The target is prephenate dehydratase from Rodentibacter.

Target sequence: MIITTLGDNAYPSTCSYLAAQKQYLGEKIILLDSFEACLESLKIGNSDISIIPAAYPKLNSIIMDDNFEINNTFIHKIPDLVLSCKYNENEFSCLYYHIATQILLKKISKSYKNKQLVNSNTEAALKVKSSSSYDLCITNRFCAEQQSLIILQILRKELKMPFLCFSKKEKK

Starting minibinder sequence: HLPPLEQFRALMAAAKNYNEANAFYQDFLARLEKDTGISFVDYFSKEERDEQADLILAAMYRQ

Folding the sequences together gives this model.
Amino acid sequence: MIITTLGDNAYPSTCSYLAAQKQYLGEKIILLDSFEACLESLKIGNSDISIIPAAYPKLNSIIMDDNFEINNTFIHKIPDLVLSCKYNENEFSCLYYHIATQILLKKISKSYKNKQLVNSNTEAALKVKSSSSYDLCITNRFCAEQQSLIILQILRKELKMPFLCFSKKEKK
Amino acid sequence: HLPPLEQFRALMAAAKNYNEANAFYQDFLARLEKDTGISFVDYFSKEERDEQADLILAAMYRQ
């Protein structure tokens, strides 16, 4: 069985990856750059299941798509969602974040000049790690620790996240 | 010689962080299939895999 979800195969640390690993330990898990890429892999027959968190803002359009069906749901406690940086400062240049964490921007206690969407919590942490400026990210605790980032603030703790397992709907 | 489930438990207890737990897990998958000719999902029951999943996550969260 081949499972897809959001992540980076070089740095497998997204909340969706950790949830997929727990639910389907030992199965083949392929990480892709977007949930839309995961769904495309279902359509073309390259995967069997795509795992998408309930907090994904485009979830409604996926549920209403006749090409897919939900074959399972499960709840997984995700790692703490955190505000992280490479160097602790009072003012920051850019905040990197994934769309699924957008609601948490209102909780941020640090100043930043700009914000930029990224494709995953893993990418957010990588961009801060590789940056030559003073940048922030919203990421998960695992991503932050993997990149040796400073955790400035815990934005959400002990979040139990519902995950949906999509498969290709058989047509008559 | 420890049974494979006890070997898995020992590996996760020894792992110090996320990277080590994941490396031990991937190595265990490969060694199990090489040694037994049986994949991880076919070797262990669902109940055993649920325990193993909790152990690997606990090891990954360890700081």
């Amino acid at each position: 069985m081949i499972i897809t979800t959001l992540g980076d195969n070089a740095y497998p640390s997204t909340c969706s990856y950790l949830a997929a690993q727990k639910q389907y330990l030992g199965e083949k898990i392929i990480l892709l750059d977007s949930f839309e890429a995961c769904l495309e892999s279902l359509k073309i027959g390259n995967s069997d299941i795509s795992i998408i968190p309930a907090a994904y803002p485009k979830l409604n359009s996926i549920i209403m798509d006749d090409n897919f069906e939900i074959n399972n749901t499960f709840i997984h406690k995700i790692p703490d969602l955190v505000l992280s940086c490479k160097y602790n400062e009072n003012e920051f240049s850019c905040l990197y974040y994934h769309i699924a964490t957008q609601i948490l921007l209102k909780k941020i206690s640090k100043s930043y000049k700009n914000k930029q969407l990224v494709n995953s919590n893993t990418e957010a942490a990588l961009k801060v790690k590789s940056s030559s400026s003073y940048d922030l990210c919203i990421t998960n605790r695992f991503c932050a620790e993997q990149q040796s980032l400073i955790i400035l603030q815990i934005l959400r703790k002990e979040l139990k996240m519902p995950f949906l397992c999509f498969s290709k709907k058989e047509k008559k | 010689h420890l049974p494979p489930l006890e070997q898995f438990r020992a590996l996760m207890a020894a792992a110090k962080n996320y990277n080590e737990a994941n490396a031990f897990y991937q190595d265990f998958l490969a060694r199990l299939e090489k040694d037994t000719g049986i994949s991880f999902v076919d070797y262990f029951s669902k109940e055993e895999r649920d325990e193993q999943a909790d152990l690997i996550l606990a090891a990954m969260y360890r700081q």

All structures and binding effects described here are predicted by computation, and none has been measured.

## Gln52 to Ser

In the starting design, Gln52 of binder helix 3 only grazes target Leu25. If Ser is introduced here, binding is predicted to weaken. The mutant cannot be placed reliably on the target, and so slight an original contact does not explain why.

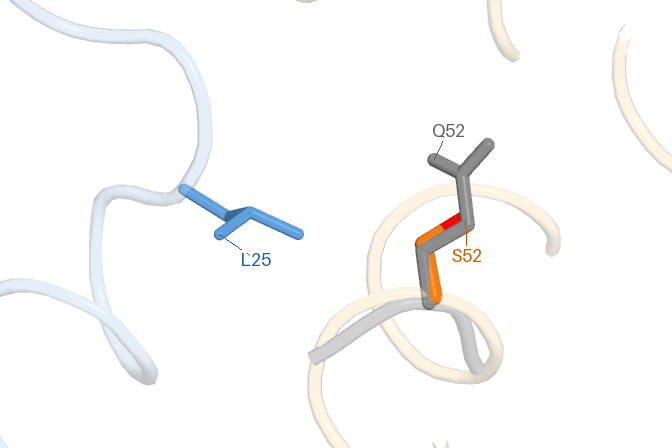
Gln52 to Ser beside target Leu25, with the old side chain in gray, the new in orange and the target in blue. Each close-up shows one of several predicted models, with close polar atoms joined by dashes; some don't hold up in repeat predictions, and the text doesn't count them.

## Asn22 to Glu and Gln26 to Glu

In binder helix 2, Asn22 lightly contacts target Pro12, Tyr17 and Gln21, while Gln26 has no stable partner. Carrying Glu at both positions, the binder forms a weaker predicted interaction than the current lead, still the starting design. No dependable pose emerges. The added negative charge may be responsible, but the two mutations cannot be separated.

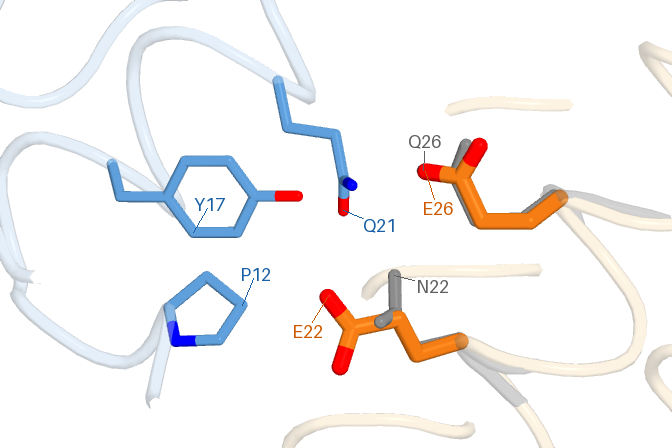
Asn22 to Glu and Gln26 to Glu, overlaid on the earlier pose, with target Pro12, Tyr17 and Gln21.

## Asn22 to Leu and Val41 to Asn

This mutant makes the lightly engaged binder Asn22 hydrophobic and puts an amide in place of loop residue Val41, which rests against target Gly26 and Glu27. The computed effect is strongly unfavorable for binding. The bound arrangement becomes uncertain, and either mutation could be the cause.

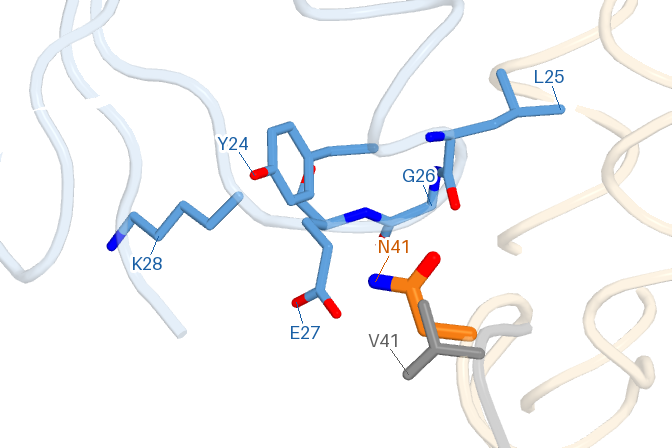
Val41 to Asn, overlaid on the earlier pose, with target Tyr24 through Lys28.

## Leu29 to Lys

Leu29, in binder helix 2, just reaches target Gly26. In the predictions, the Lys mutant seems to bind far more strongly than the current lead, and takes its place. Lys29 packs against Gly26, and binder Asn19 gains a hydrogen bond to target Gln146. Plausibly, the slender side chain lies along the target loop while keeping its charge in water.

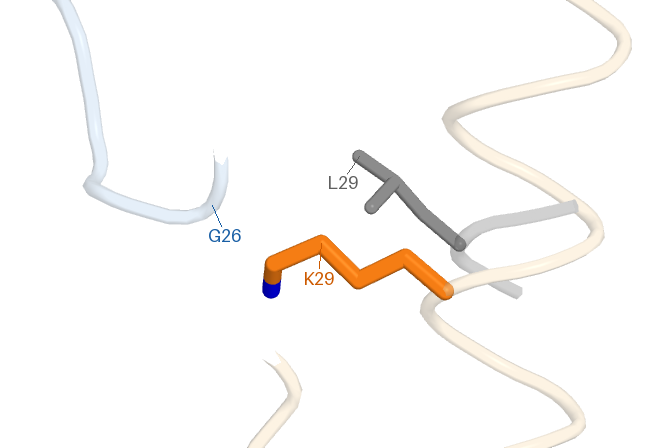
Leu29 to Lys beside target Gly26.

## Tyr25 to Ile

Tyr25 of binder helix 2 lies against target Leu25 and hydrogen-bonds to the backbone of target Gly26. As modelled, the Ile mutant looks like a much worse binder than the current lead. Its pose is unresolved, probably because Ile offers neither the broad ring nor the hydroxyl of Tyr.

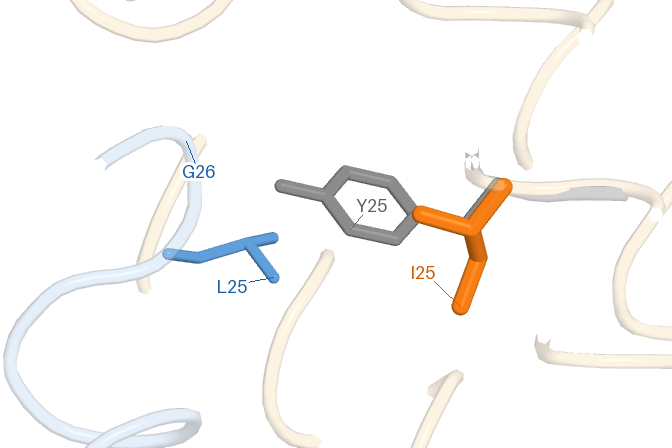
Tyr25 to Ile, overlaid on the earlier pose, with target Leu25 and Gly26.

## Phe40 to Lys

Phe40, in the binder loop, covers target Leu25 and Gly26. For the Lys mutant, predicted binding is much lower. No reliable complex is obtained, suggesting that a flexible, charged chain is a poor substitute for a ring against this nonpolar patch.

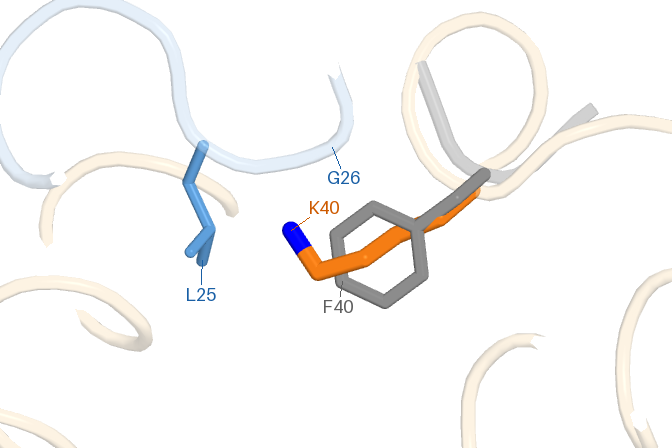
Phe40 to Lys, overlaid on the earlier pose, with target Leu25 and Gly26.

## Lys29 to His

Binder Lys29 packs against target Gly26. If His replaces it, binding is expected to weaken sharply. The mutant has no well-defined position on the target; the shorter, stiffer side chain may be unable to follow the target loop as Lys does.

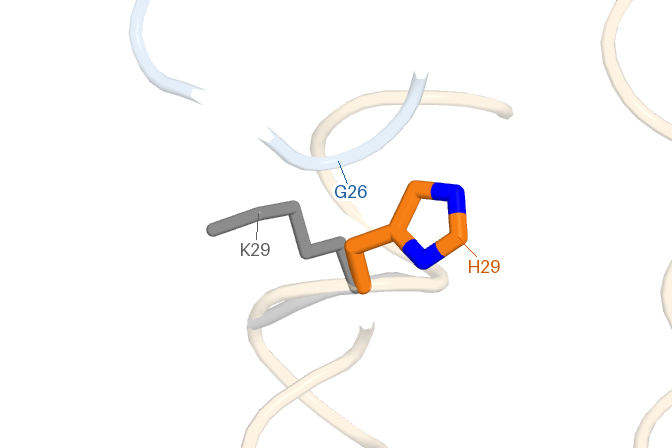
Lys29 to His, overlaid on the earlier pose, with target Gly26.

## Met60 to Gln

Met60 of binder helix 3 sits against Leu18 and Phe142, both on target helices. Carrying Gln here, the binder forms a far weaker predicted interaction than the current lead. Its placement becomes doubtful. Since Gln is close to Met in size, the likely problem is a polar amide on a hydrophobic surface.

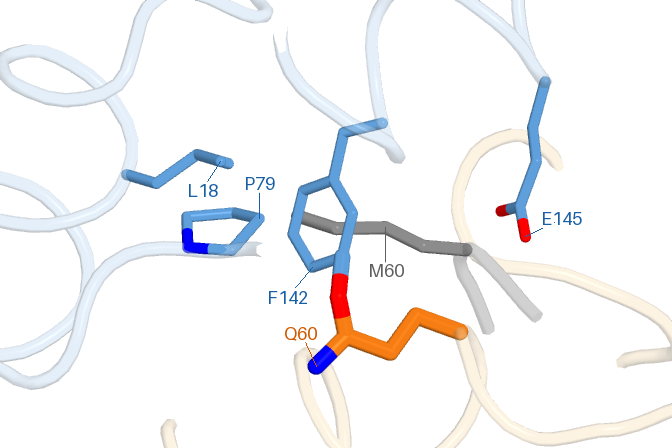
Met60 to Gln with target Leu18, Pro79, Phe142 and Glu145.

## Met12 to Ile and Gln52 to Met

Met12 of binder helix 1 makes no lasting target contact, and binder Gln52 skims target Leu25. The computed effect of the pair is strongly favorable for binding, and this mutant, which retains Lys29, becomes the current lead. Ile12 still lacks a partner, Met52 still only skims Leu25, and binder Leu57 loses its packing with target Leu18, so the contacts do not explain the gain. Better packing within the binder is possible, but neither mutation can be credited alone.

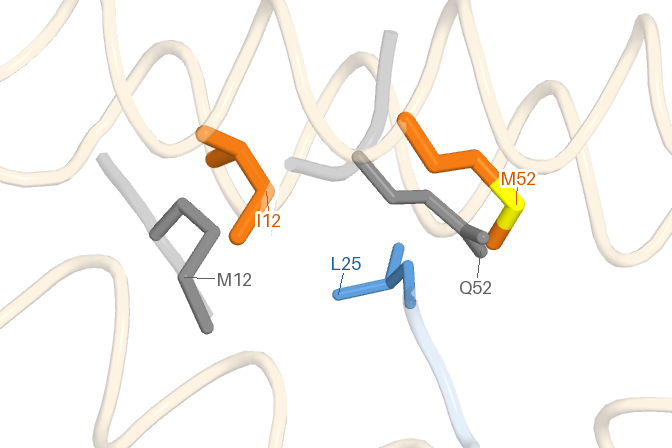
Gln52 to Met and Met12 to Ile, with target Leu25.

## Asn22 to Leu and Gln26 to Glu

In the current lead, binder Asn22 hydrogen-bonds to target Gln21, while binder Gln26 remains unengaged. The double mutant looks like a much worse binder in the predictions. Leu22 merely brushes target Tyr17 and Gln21, and Glu26 finds no partner. Hydrogen bonds from binder Tyr18 to target Gln21 and from binder Asn19 to target Gln146 also disappear. Removing the amide probably unsettles this polar network, although Glu26 may contribute.

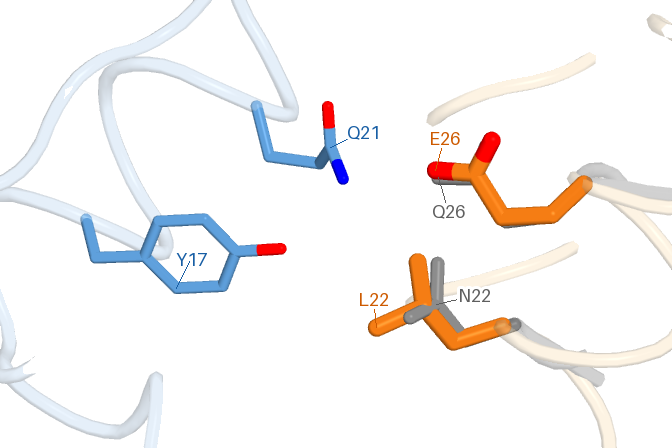
Asn22 to Leu and Gln26 to Glu, with target Tyr17 and Gln21.

## Asp54 to Thr

Asp54 of binder helix 3 packs against target Lys22 and forms a salt bridge with it. For the Thr mutant, predicted binding is lower than for the current lead. Thr54 makes a hydrogen bond to Lys22, but a neutral hydroxyl apparently cannot make up for the lost charge pair and packing.

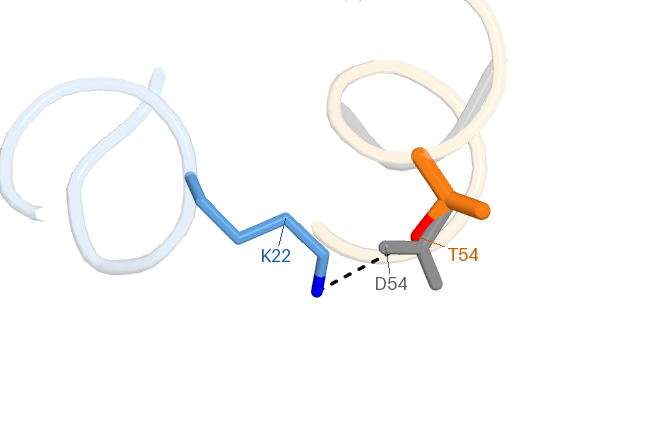
Asp54 to Thr beside target Lys22.

## Lys29 to Met and Val41 to Lys

Binder Lys29 and Val41 both rest on target Gly26, and Val41 also meets target Glu27. If both mutations are introduced, binding is predicted to weaken greatly. Met29 keeps the Gly26 contact, whereas Lys41 loses it and forms a salt bridge with Glu27; binder Leu57 regains target Leu18. An exposed salt bridge may be worth less than a close fit to the loop, though the lost charge at position 29 could also matter.

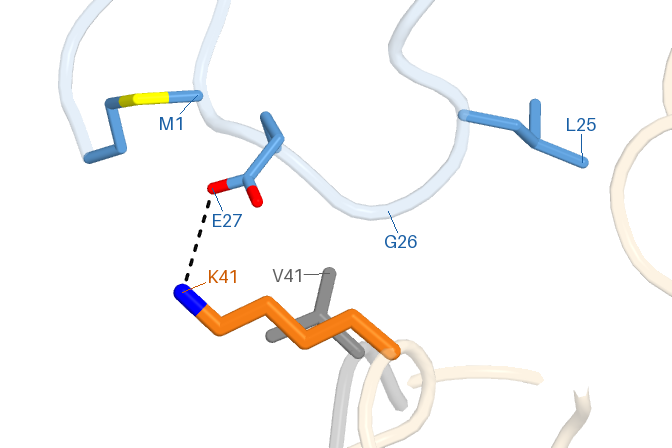
Val41 to Lys with target Met1, Leu25, Gly26 and Glu27.

## Phe40 to Gln

The ring of binder Phe40 still spans target Leu25 and Gly26. Carrying Gln instead, the binder forms a modelled interaction far weaker than that of the current lead. Binder Gln40 and Lys29 both gain hydrogen bonds to the Gly26 backbone, but the ring's packing is gone. Such bonds largely replace ones made with water, which may be why they fail to compensate.

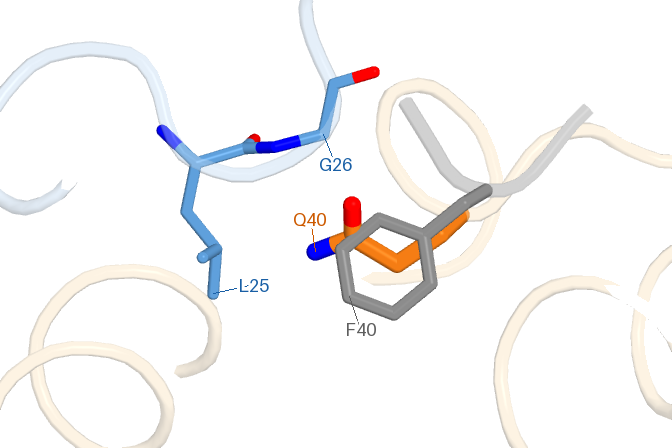
Phe40 to Gln with target Leu25 and Gly26.

## Leu5 to Lys and Met60 to Leu

Leu5 of binder helix 1 has no persistent target contact, whereas binder Met60 lies on target Leu18 and Phe142. The computed effect is roughly neutral for binding, and the current lead is kept. Lys5 stays unengaged, Leu60 retains both contacts, and binder Leu57 picks up target Leu18. Position 60 thus appears to accept another hydrophobic side chain of similar size.

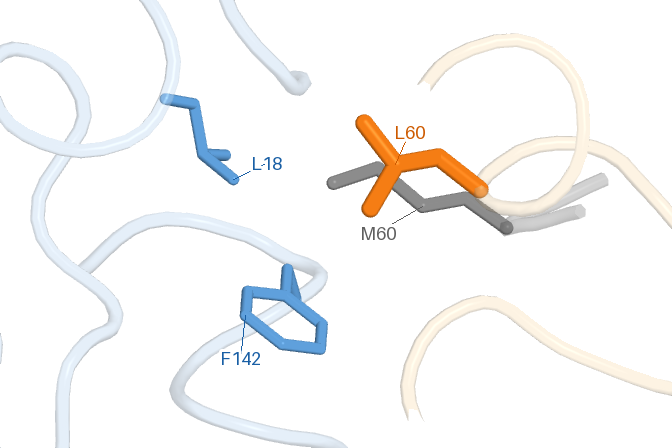
Met60 to Leu with target Leu18 and Phe142.

## Phe40 to Ile and Arg49 to Lys

Binder Phe40 presses on target Leu25 and Gly26, while Arg49 of helix 3 only grazes Leu25. In the predictions, this mutant seems to bind far less strongly than the current lead. Ile40 reaches only Gly26, and Lys49 remains marginal. Binder Lys46 loses its hydrogen bond to the backbone of target Gln23, and binder Ile56 its packing against Leu25. Hydrophobicity alone appears insufficient at position 40, although a contribution from Lys49 cannot be excluded.

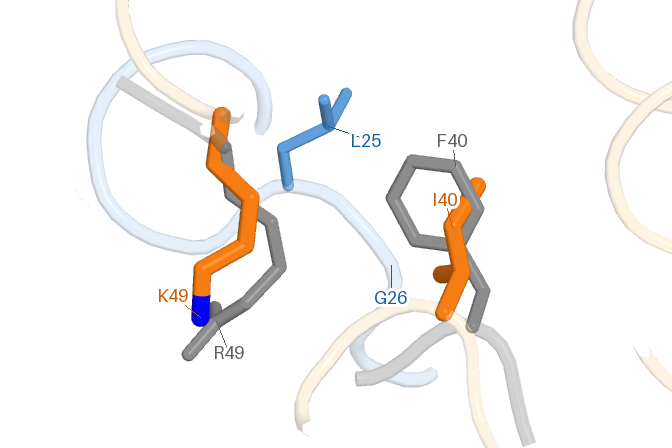
Phe40 to Ile and Arg49 to Lys, with target Leu25 and Gly26.

## Asn19 to His and Lys29 to Arg

In binder helix 2, Asn19 hydrogen-bonds to target Gln146 and Lys29 lies against target Gly26. As modelled, the mutant looks like a worse binder than the current lead. His19 has no stable partner and Arg29 only brushes target Gly26 and Glu27, though binder Leu57 gains target Leu18. Either the missing hydrogen bond or the looser loop contact could account for the decline.

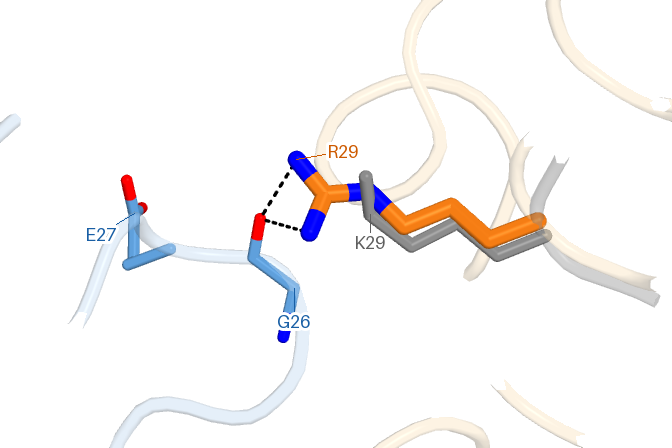
Lys29 to Arg with target Gly26 and Glu27.

## Val41 to Asn

Binder Val41, which sits against target Gly26 and Glu27, is now mutated alone. For Asn, predicted binding is lower than for the current lead. Asn41 keeps the Gly26 contact and hydrogen-bonds to Glu27, while binder Tyr18 gains a hydrogen bond to target Tyr17. Compact nonpolar packing seems to suit position 41 better than a polar contact.

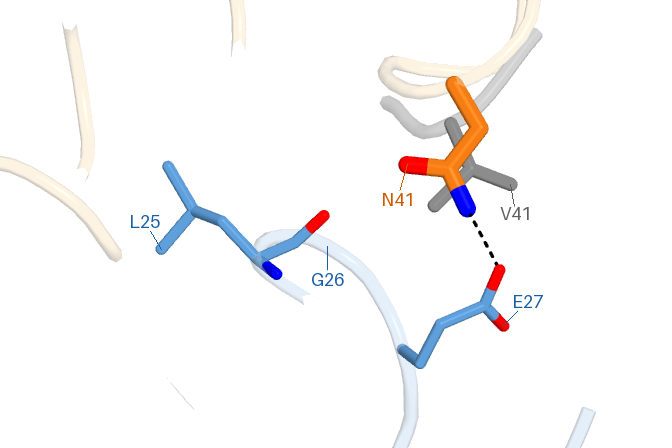
Val41 to Asn with target Leu25, Gly26 and Glu27.

## Met60 to Pro

Binder Met60 bridges target Leu18 and Phe142. If Pro is introduced, binding is expected to weaken. Pro60 retains only Phe142, presumably because its ring is too short to reach both, and it may also distort the end of helix 3.

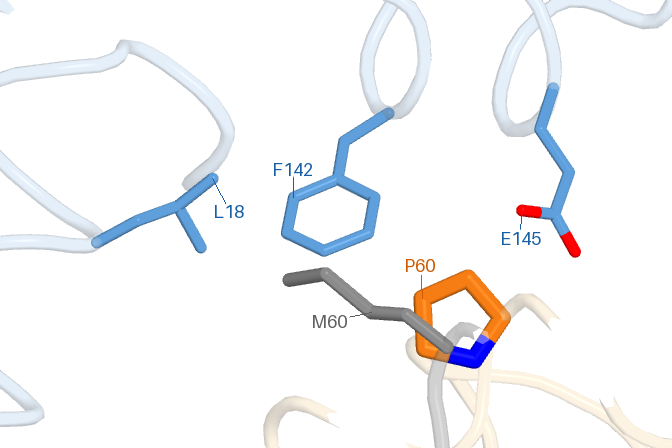
Met60 to Pro with target Leu18, Phe142 and Glu145.

## The resulting design

The best design overall carries Met12 to Ile, Leu29 to Lys and Gln52 to Met. It is predicted to bind far better than the starting design, and its interface is modelled with confidence.

Final sequence: HLPPLEQFRALIAAAKNYNEANAFYQDFKARLEKDTGISFVDYFSKEERDEMADLILAAMYRQ

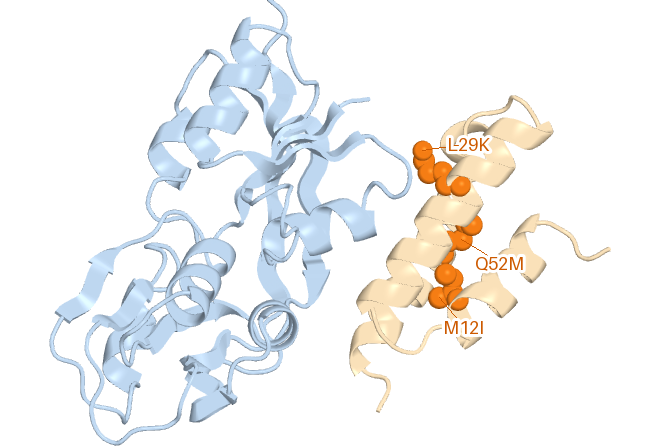
The final complex, with the target in pale blue, the binder in pale orange and the mutated side chains as orange spheres.

The predictions favor a binder that closely covers the target loop from Leu25 to Glu27, using aromatic Tyr25 and Phe40, compact Val41 and slender Lys29, supported by Ala53 and Ile56. Against the target helices, they favor a negative charge at binder position 54 for target Lys22, and Met or Leu at position 60 for target Leu18 and Phe142. They also favor keeping the hydrogen bonds from binder Tyr18 and Asn22 to target Gln21 and from binder Asn19 to target Gln146, although that evidence comes from double mutants. Binder Ile12 and Met52 are supported only as a pair.

The changes to avoid, on these predictions, are removing the ring at binder position 25 or 40, placing His at 29 or Ser at 52, neutralizing 54, and putting Gln or Pro at 60. At positions 40 and 41, every mutant that trades nonpolar packing for a hydrogen bond or salt bridge is predicted to bind more weakly.